Substitutions in an antibody Fv against a bacterial winged helix protein

The target is a bacterial protein containing a winged helix DNA-binding domain. The site is one face of its C-terminal helix, which mixes charged and polar side chains, together with the adjoining loop and strands.

Target sequence: MKALDGLDPVFEHRARLAIAVLLARHGEISFARFKQQLELTDGNLGAQLRKLEDAGCIALRRDFVERKPVTWYTLTSAGRKALDRHLQALQAVIATAAG

Starting Fv: VH: EVQLQESGPSLVKPSQTLSLTCSVTGDSVTSDDWSWIRKFPGNKLEYMGYITITGFSLYHPSLKSRISITRDTSKNQYYLQLNSVTTEDTATYYCARDDLDYWGQGTSVTVSS VL: DIVLTQSPATLSVTPGDSVSLSCRASQSVKSRLHWYQQKSHESPRLLIKYASERVSGIPSRFSGSGSGTDFTLSINSVETEDFGMYFCQQSYLALHTFGGGTKLEIK

The predicted pose of the binder on its target:
């Protein structure tokens, strides 16, 4: 099944896929906002974000807002292209199931 | 080889919707990602967003509530729709392949009463 | 957003001069920094991609260097057709940004 060849292991984990999709939709997202939208422990969220960063799919910057540390995340161009390829492969899988 | 051409109105009134078309030849709108960029008076360039190979559209956060980028694969065209325009949307609008290696010639749009 | 700061804003030169244009990024863009030329009433033209890769058909007098946050476009022996605007652009983040531009003009 050729459609499966387009799936990216980085995005096969549902949390990493959700993180990437949220970044594509919203641009830049803080750690705190990810916690609000995802049912993950802080440790697991941090681990999944680190895996995306190590794969070159996201970038982070550290900042202070009202004297509190904030980490912001955004999608790299490489991450965007990898996400697009993965989503294209999922569309092909769905098309196979439909007909 | 790859060619892009913008078309649409040159004058739009405030609060109306700006609608632009990019016609693509020499490549398929489904084989690449395609972008809209605008240049303000004063030479500031802004990357507005893109439409992906899968037809998913992604936008600059500052425009997110007002922008739509879509395509028509049968016409090999993609589109910009910008709602609720103000005079600050006066700019030259370009369509481009997302690698920004091929650009349209640009279309000047003035938002004025 | 990654802010790209170009300097100088205007560079006045005589044909034959060699010049360097600067682009500084607010955070590392690695080598995903590109240079464009835009002449009056024309669309931008890609000159250099990935900091140093000259695009096919671009004269050898154009060259790029740098990585991380500091980038330079060099023009060796400026010709009259080179006058116009020059922009840098980063593609490290999915949301691309452009510098404010450098105007290269005849002295």
């Amino acid at each position: 099944m050729k459609a499966l060849d387009g799936l990216d292991p980085v995005f096969e984990h549902r949390a990493r896929l959700a993180i990437a999709v949220l970044l594509a939709r919203h641009g830049e997202i803080s750690f705190a906002r990810f916690k609000q939208q995802l049912e993950l422990t802080d440790g697991n969220l941090g681990a999944q974000l680190r895996k995306l960063e190590d794969a070159g799919c996201i970038a982070l910057r550290r900042d202070f807002v009202e004297r509190k540390p904030v980490t912001w995340y955004t999608l790299t161009s490489a991450g965007r292209k990898a996400l697009d390829r993965h989503l294209q492969a999922l569309q092909a899988v769905i098309a196979t199931a439909a007909g | 080889e790859v060619q892009l051409q913008e078309s649409g109105p040159s004058l739009v009134k405030p609060s109306q919707t700006l609608s632009l078309t990019c016609s693509v030849t020499g490549d398929s709108v489904t084989s690449d990602d395609w972008s809209w960029i605008r240049k303000f008076p004063g030479n500031k360039l802004e990357y507005m967003g893109y439409i992906t190979i899968t037809g998913f559209s992604l936008y600059h956060p500052s425009l997110k509530s007002r922008i739509s980028i879509t395509r028509d694969t049968s016409k090999n065209q993609y589109y910009l729709q910008l709602n609720s325009v103000t005079t600050e949307d006066t700019a030259t609008y370009y369509c481009a392949r997302d690698d920004l290696d091929y650009w349209g010639q640009g279309t000047s749009v003035t938002v004025s009463s | 957003d990654i802010v790209l700061t170009q300097s100088p804003a205007t560079l006045s030169v005589t044909p034959g001069d060699s010049v360097s244009l600067s682009c500084r990024a607010s955070q590392s863009v690695k080598s995903r920094l590109h240079w464009y030329q835009q002449k009056s009433h024309e669309s931008p033209r890609l000159l250099i991609k990935y900091a140093s890769e000259r695009v096919s058909g671009i004269p050898s007098r154009f060259s790029g260097s740098g990585s991380g946050t500091d980038f330079t476009l060099s023009i060796n022996s400026v010709e009259t057709e080179d006058f116009g605007m020059y922009f840098c652009q980063q593609s490290y983040l999915a949301l691309h940004t452009f510098g404010g531009g450098t105007k290269l003009e005849i002295k």

Numbering runs sequentially along each chain. Antibody residues are marked VH or VL, and unmarked residues belong to the target. All structures and effects come from comparing computed models, and none is measured. Each variant is judged against the reference, the best design so far, which at first is the starting Fv.

VH D99E + VL Y92H, applied to this Fv, yields a looser predicted binder. In CDR-H3, VH D99 pairs with K81, but the longer glutamate finds no stable partner. In CDR-L3, histidine keeps the backbone hydrogen bond to S77 but loses the tyrosine's packing against A59 and T76. Either loss could be responsible.

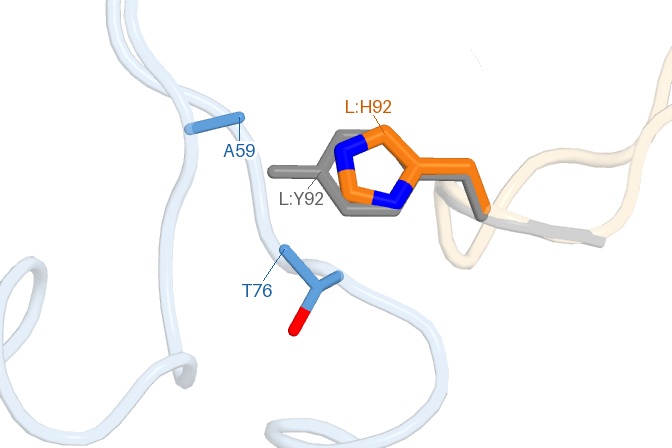
VL Y92H near target A59 and T76, with the old side chain gray, the new one orange and target residues blue. The close-ups each come from a single predicted structure, whose polar contacts are dashed; only those that persist from model to model count as bonds in the text.

The predicted outcome of VH T52S + VL A94D is a loss of binding. In CDR-H2, serine hardly reaches D84, against which threonine rested. In CDR-L3, the aspartate gains a salt bridge to R80 but gives up alanine's packing and backbone hydrogen bond with L75. Several other VH contacts also disappear, and the pair is dropped.

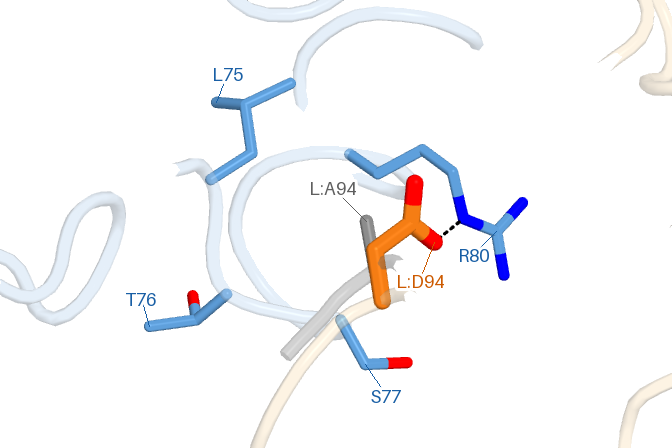
VL A94D with target L75, T76, S77 and R80.

VL A94D + VL L95P is likely an improvement, and becomes the reference. The Fv shifts: VL D94 trades L75 for a hydrogen bond to S77 and a salt bridge to R80, while VH D33 leaves R80 and VH D98 pairs with K81. Neither leucine nor proline at VL 95 makes a lasting contact. Proline may shape the loop to suit the aspartate, but it is not tested alone.

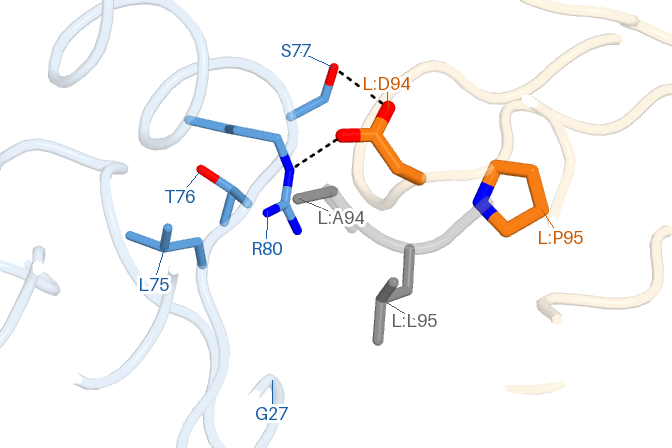
VL A94D + VL L95P with target G27, L75, T76, S77 and R80.

For VH Y50I, the modelled consequence is poorer complex formation. Isoleucine still lies against K81, as tyrosine did, but the Fv moves again. VH D32 and VH D33 pair with R85, the bridge from VH D33 to K81 breaks, and CDR-H2 loses some packing. The aromatic ring may help set the docking angle, so the reference keeps it.

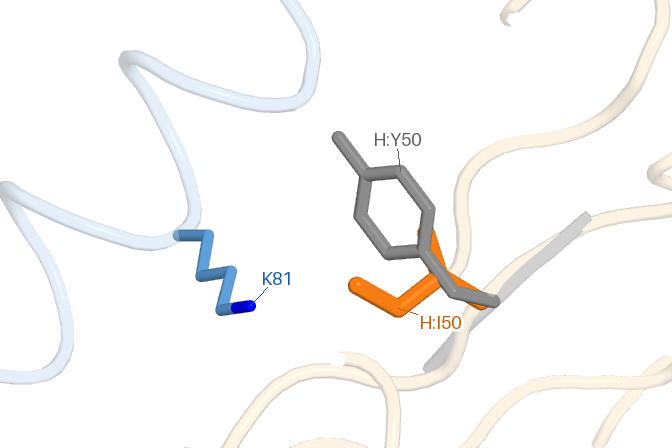
VH Y50I near target K81, with the old binder laid onto the new pose.

In the VH D33Q variant, predicted recognition improves, making it the new reference. This CDR-H1 residue exchanges its salt bridge with K81 for packing against the same lysine. Neighboring VH D32 takes over the charge pairing, and VH T30 and VH I53 engage Q88. With VH D98 also close to K81, another carboxylate was perhaps surplus.

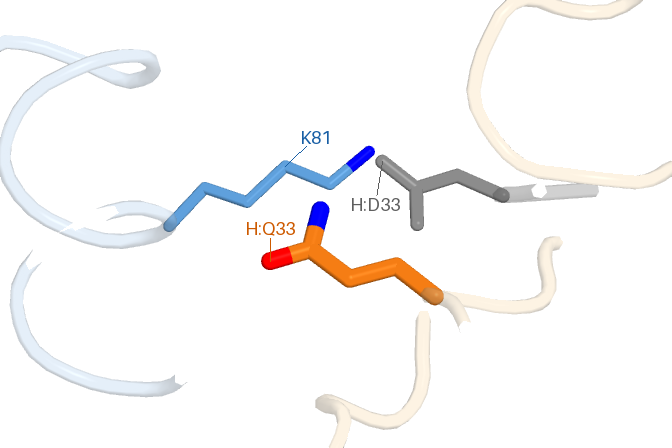
VH D33Q beside target K81.

Binding after VH I53L is expected to be about the same. Both isomers pack against K81, R85 and Q88, presumably along their aliphatic stems, and bond to D84 through the backbone. Leucine adds a backbone hydrogen bond to Q88 without evident benefit, and the reference stands.

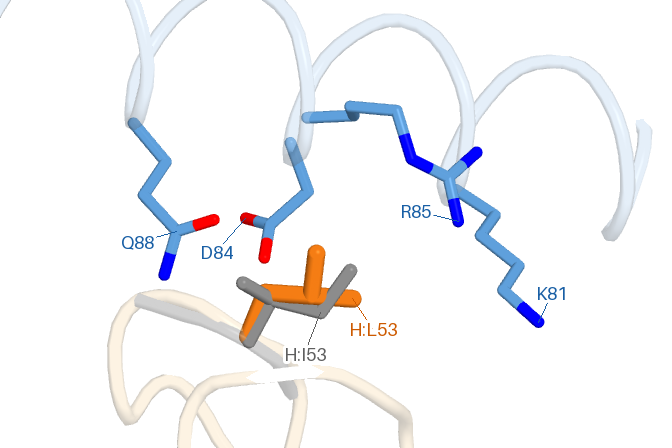
VH I53L among target K81, D84, R85 and Q88.

VH T52S + VH I53L + VL E53T gives a tighter predicted binder and is carried forward. Serine now hydrogen bonds to D84, which threonine only grazed in this pose. Leucine behaves as before, and VL 53, in CDR-L2, has no stable contact with either side chain. The serine bond is a plausible cause, though not an isolated one, and its absence from the earlier serine variant suggests that it depends on the pose.

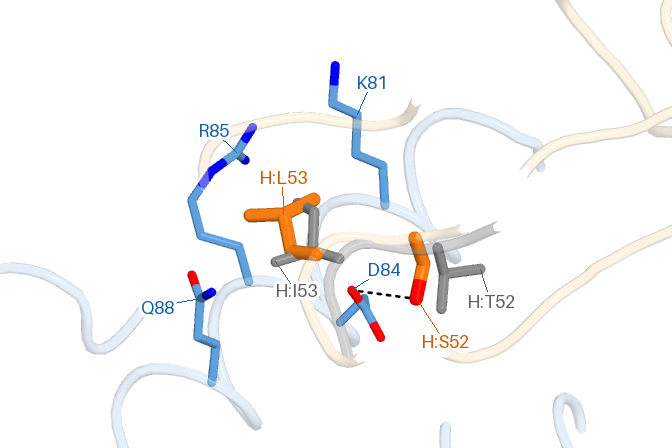
VH I53L + VH T52S with target K81, D84, R85 and Q88.

The computed outcome of VH T30R + VH T54S + VH L58P is a large loss of binding. Position VH 30 loses its backbone bond to Q88, and proline largely gives up leucine's contact with R80. Serine at VH 54 preserves the hydrogen bonds to D84 but, lacking threonine's methyl, no longer packs against D84, L87 and Q88. Any of the three could contribute.

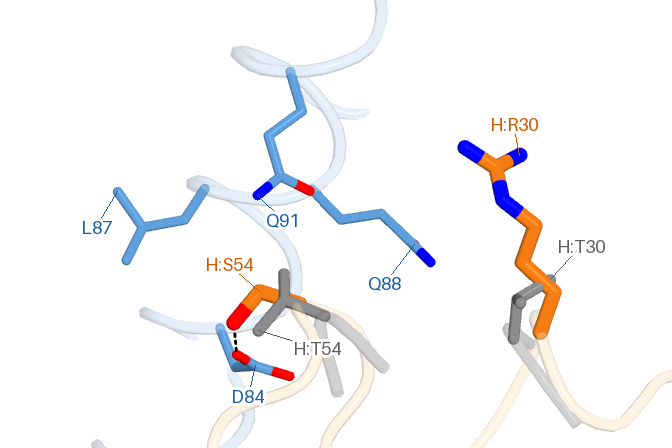
VH T54S + VH T30R with target D84, L87, Q88 and Q91.

VL D94S is likely a setback. Aspartate hydrogen bonds to S77 and pairs with R80, whereas the short, neutral serine only brushes S77. As a lone substitution, it argues that the carboxylate matters here.

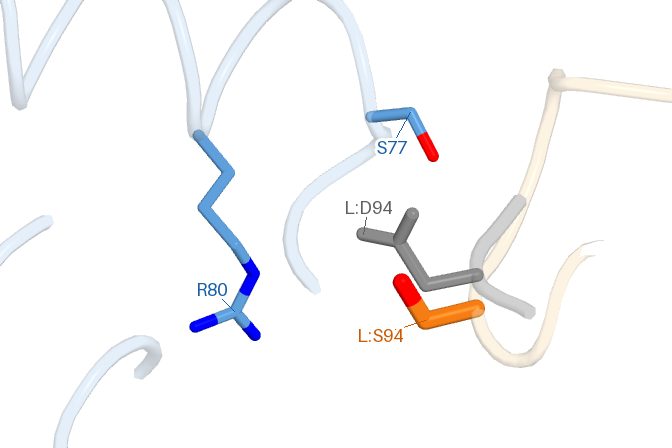
VL D94S near target S77 and R80.

With VH Q33G + VL L93N, predicted complex formation suffers badly. In the reference, the glutamine packs against K81 and the leucine against T76. The variant has no reliable docked model, so its contacts cannot be read, although both substitutions remove packing surface.

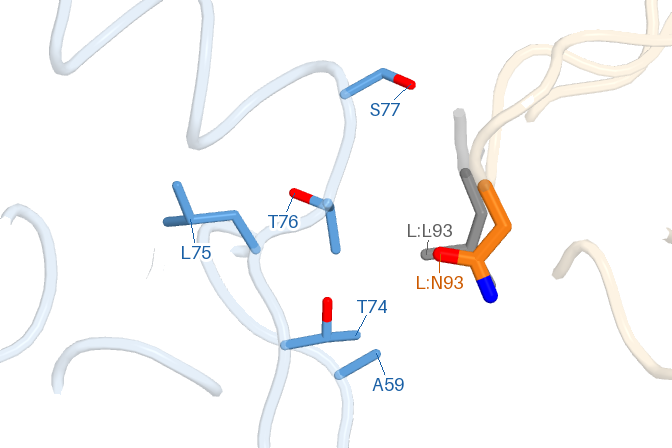
VL L93N, laid onto the earlier design's pose, with target A59, T74, L75, T76 and S77.

In the VH Y50L + VH T54L + VL Y92N variant, modelled recognition is far poorer. VH 50 is marginal to the interface before and after. Leucine at VH 54 retains the packing but has no hydroxyl to offer D84. Asparagine at VL 92 loses the tyrosine's hold on A59, T76 and S77, and its CDR-L3 neighbors shed contacts too, so both ends of the site are affected.

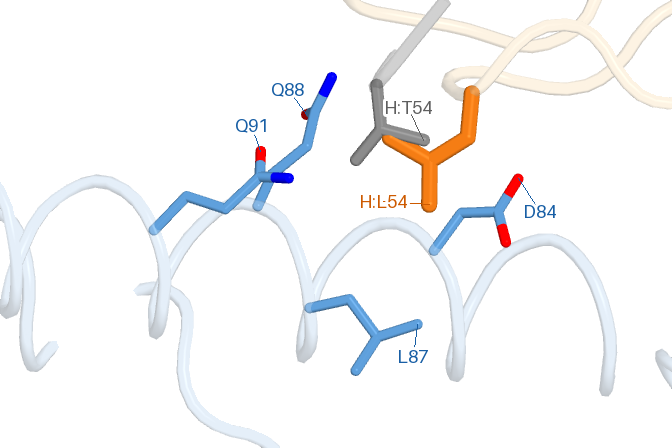
VH T54L with target D84, L87, Q88 and Q91.

Binding after VL D94E is predicted to be essentially unchanged, and aspartate stays. Glutamate loses a backbone bond to S77 but keeps the side-chain bond and the salt bridge to R80, while VL S91 and VL Y92 add backbone bonds to S77. Charge seems to matter more than length.

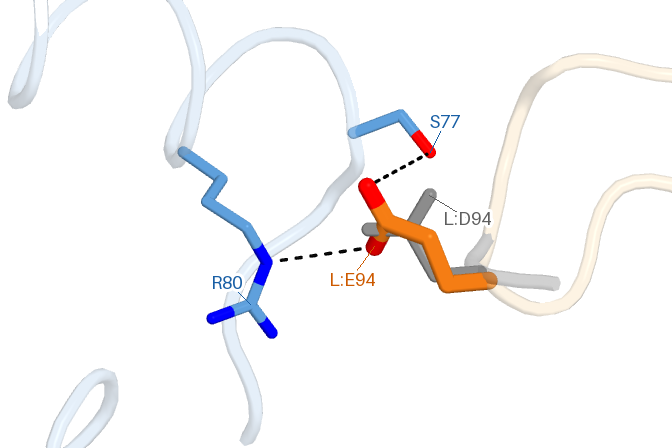
VL D94E near target S77 and R80.

VH L53W yields a much looser predicted binder. Tryptophan touches everything leucine did and also packs on D84, but the backbone bond to Q88 goes, as does the bridge from VH D32 to K81. Isoleucine managed without that backbone bond, so crowding by the indole is a likelier explanation.

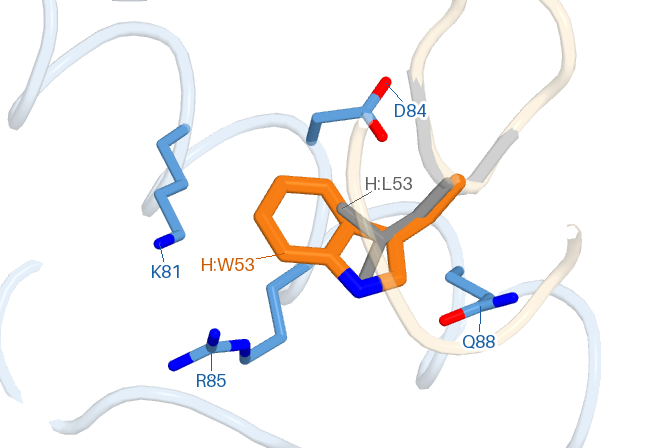
VH L53W among target K81, D84, R85 and Q88.

The expected outcome of VH D32G + VL L93Y + VL D94S is a steep loss of binding. It removes acidic partners of both K81 and R80 and puts a larger ring in place of the leucine at T76. No dependable pose emerges, so the damage cannot be apportioned.

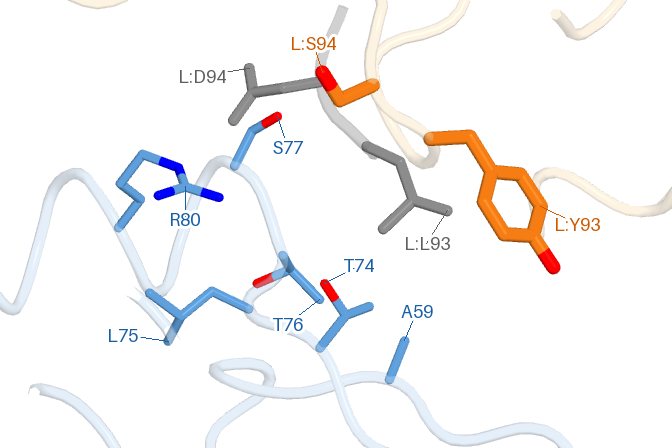
VL L93Y + VL D94S, laid onto the earlier design's pose, with target A59, T74, L75, T76, S77 and R80.

VH Q33D + VH S52T + VL D94S is likely a major setback. It reverts the glutamine that packs on K81 and the serine that bonds to D84, and removes the carboxylate at R80. The docking is again too uncertain to interpret, but the result agrees with the single substitutions at VH 33 and VL 94.

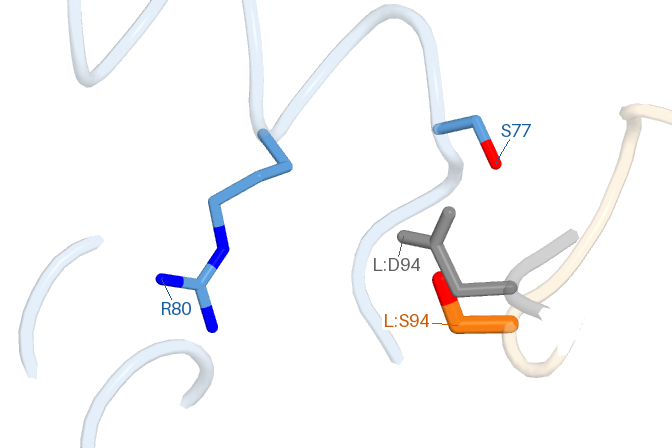
VL D94S beside target S77 and R80.

The best design overall carries VH D33Q + VH T52S + VH I53L + VL E53T + VL A94D + VL L95P. Its interface is confidently modelled, and it is predicted to bind far better than the starting Fv.

Final Fv: VH: EVQLQESGPSLVKPSQTLSLTCSVTGDSVTSDQWSWIRKFPGNKLEYMGYISLTGFSLYHPSLKSRISITRDTSKNQYYLQLNSVTTEDTATYYCARDDLDYWGQGTSVTVSS VL: DIVLTQSPATLSVTPGDSVSLSCRASQSVKSRLHWYQQKSHESPRLLIKYASTRVSGIPSRFSGSGSGTDFTLSINSVETEDFGMYFCQQSYLDPHTFGGGTKLEIK

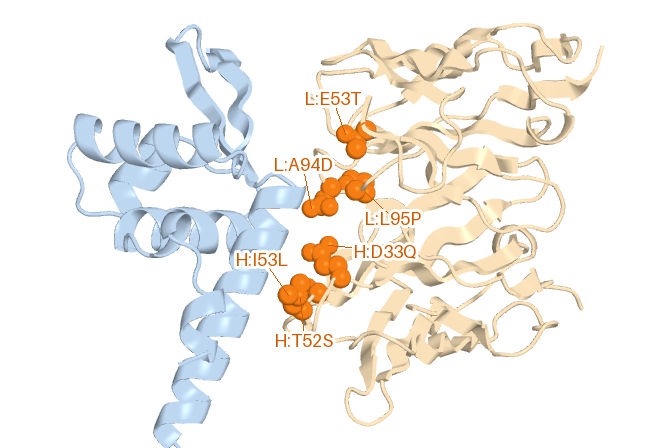
The final complex, with the target pale blue, the binder pale orange and side chains that differ from the start as orange spheres.

The predictions favor a binder that answers the helix's charges selectively. R80 and S77 want an acid at VL 94, either aspartate or glutamate, modelled here with proline following it. K81 is served by aspartates at VH 32 and VH 98, with neutral glutamine at VH 33. D84 takes hydroxyls from VH S52 and VH T54, and a medium aliphatic residue at VH 53 lies across K81, R85 and Q88. VL Y92 and VL L93 cover the patch around T76, though they were changed only in combinations. The models disfavor tryptophan at VH 53, serine at VL 94, aspartate at VH 33 and aliphatic replacements for VH Y50.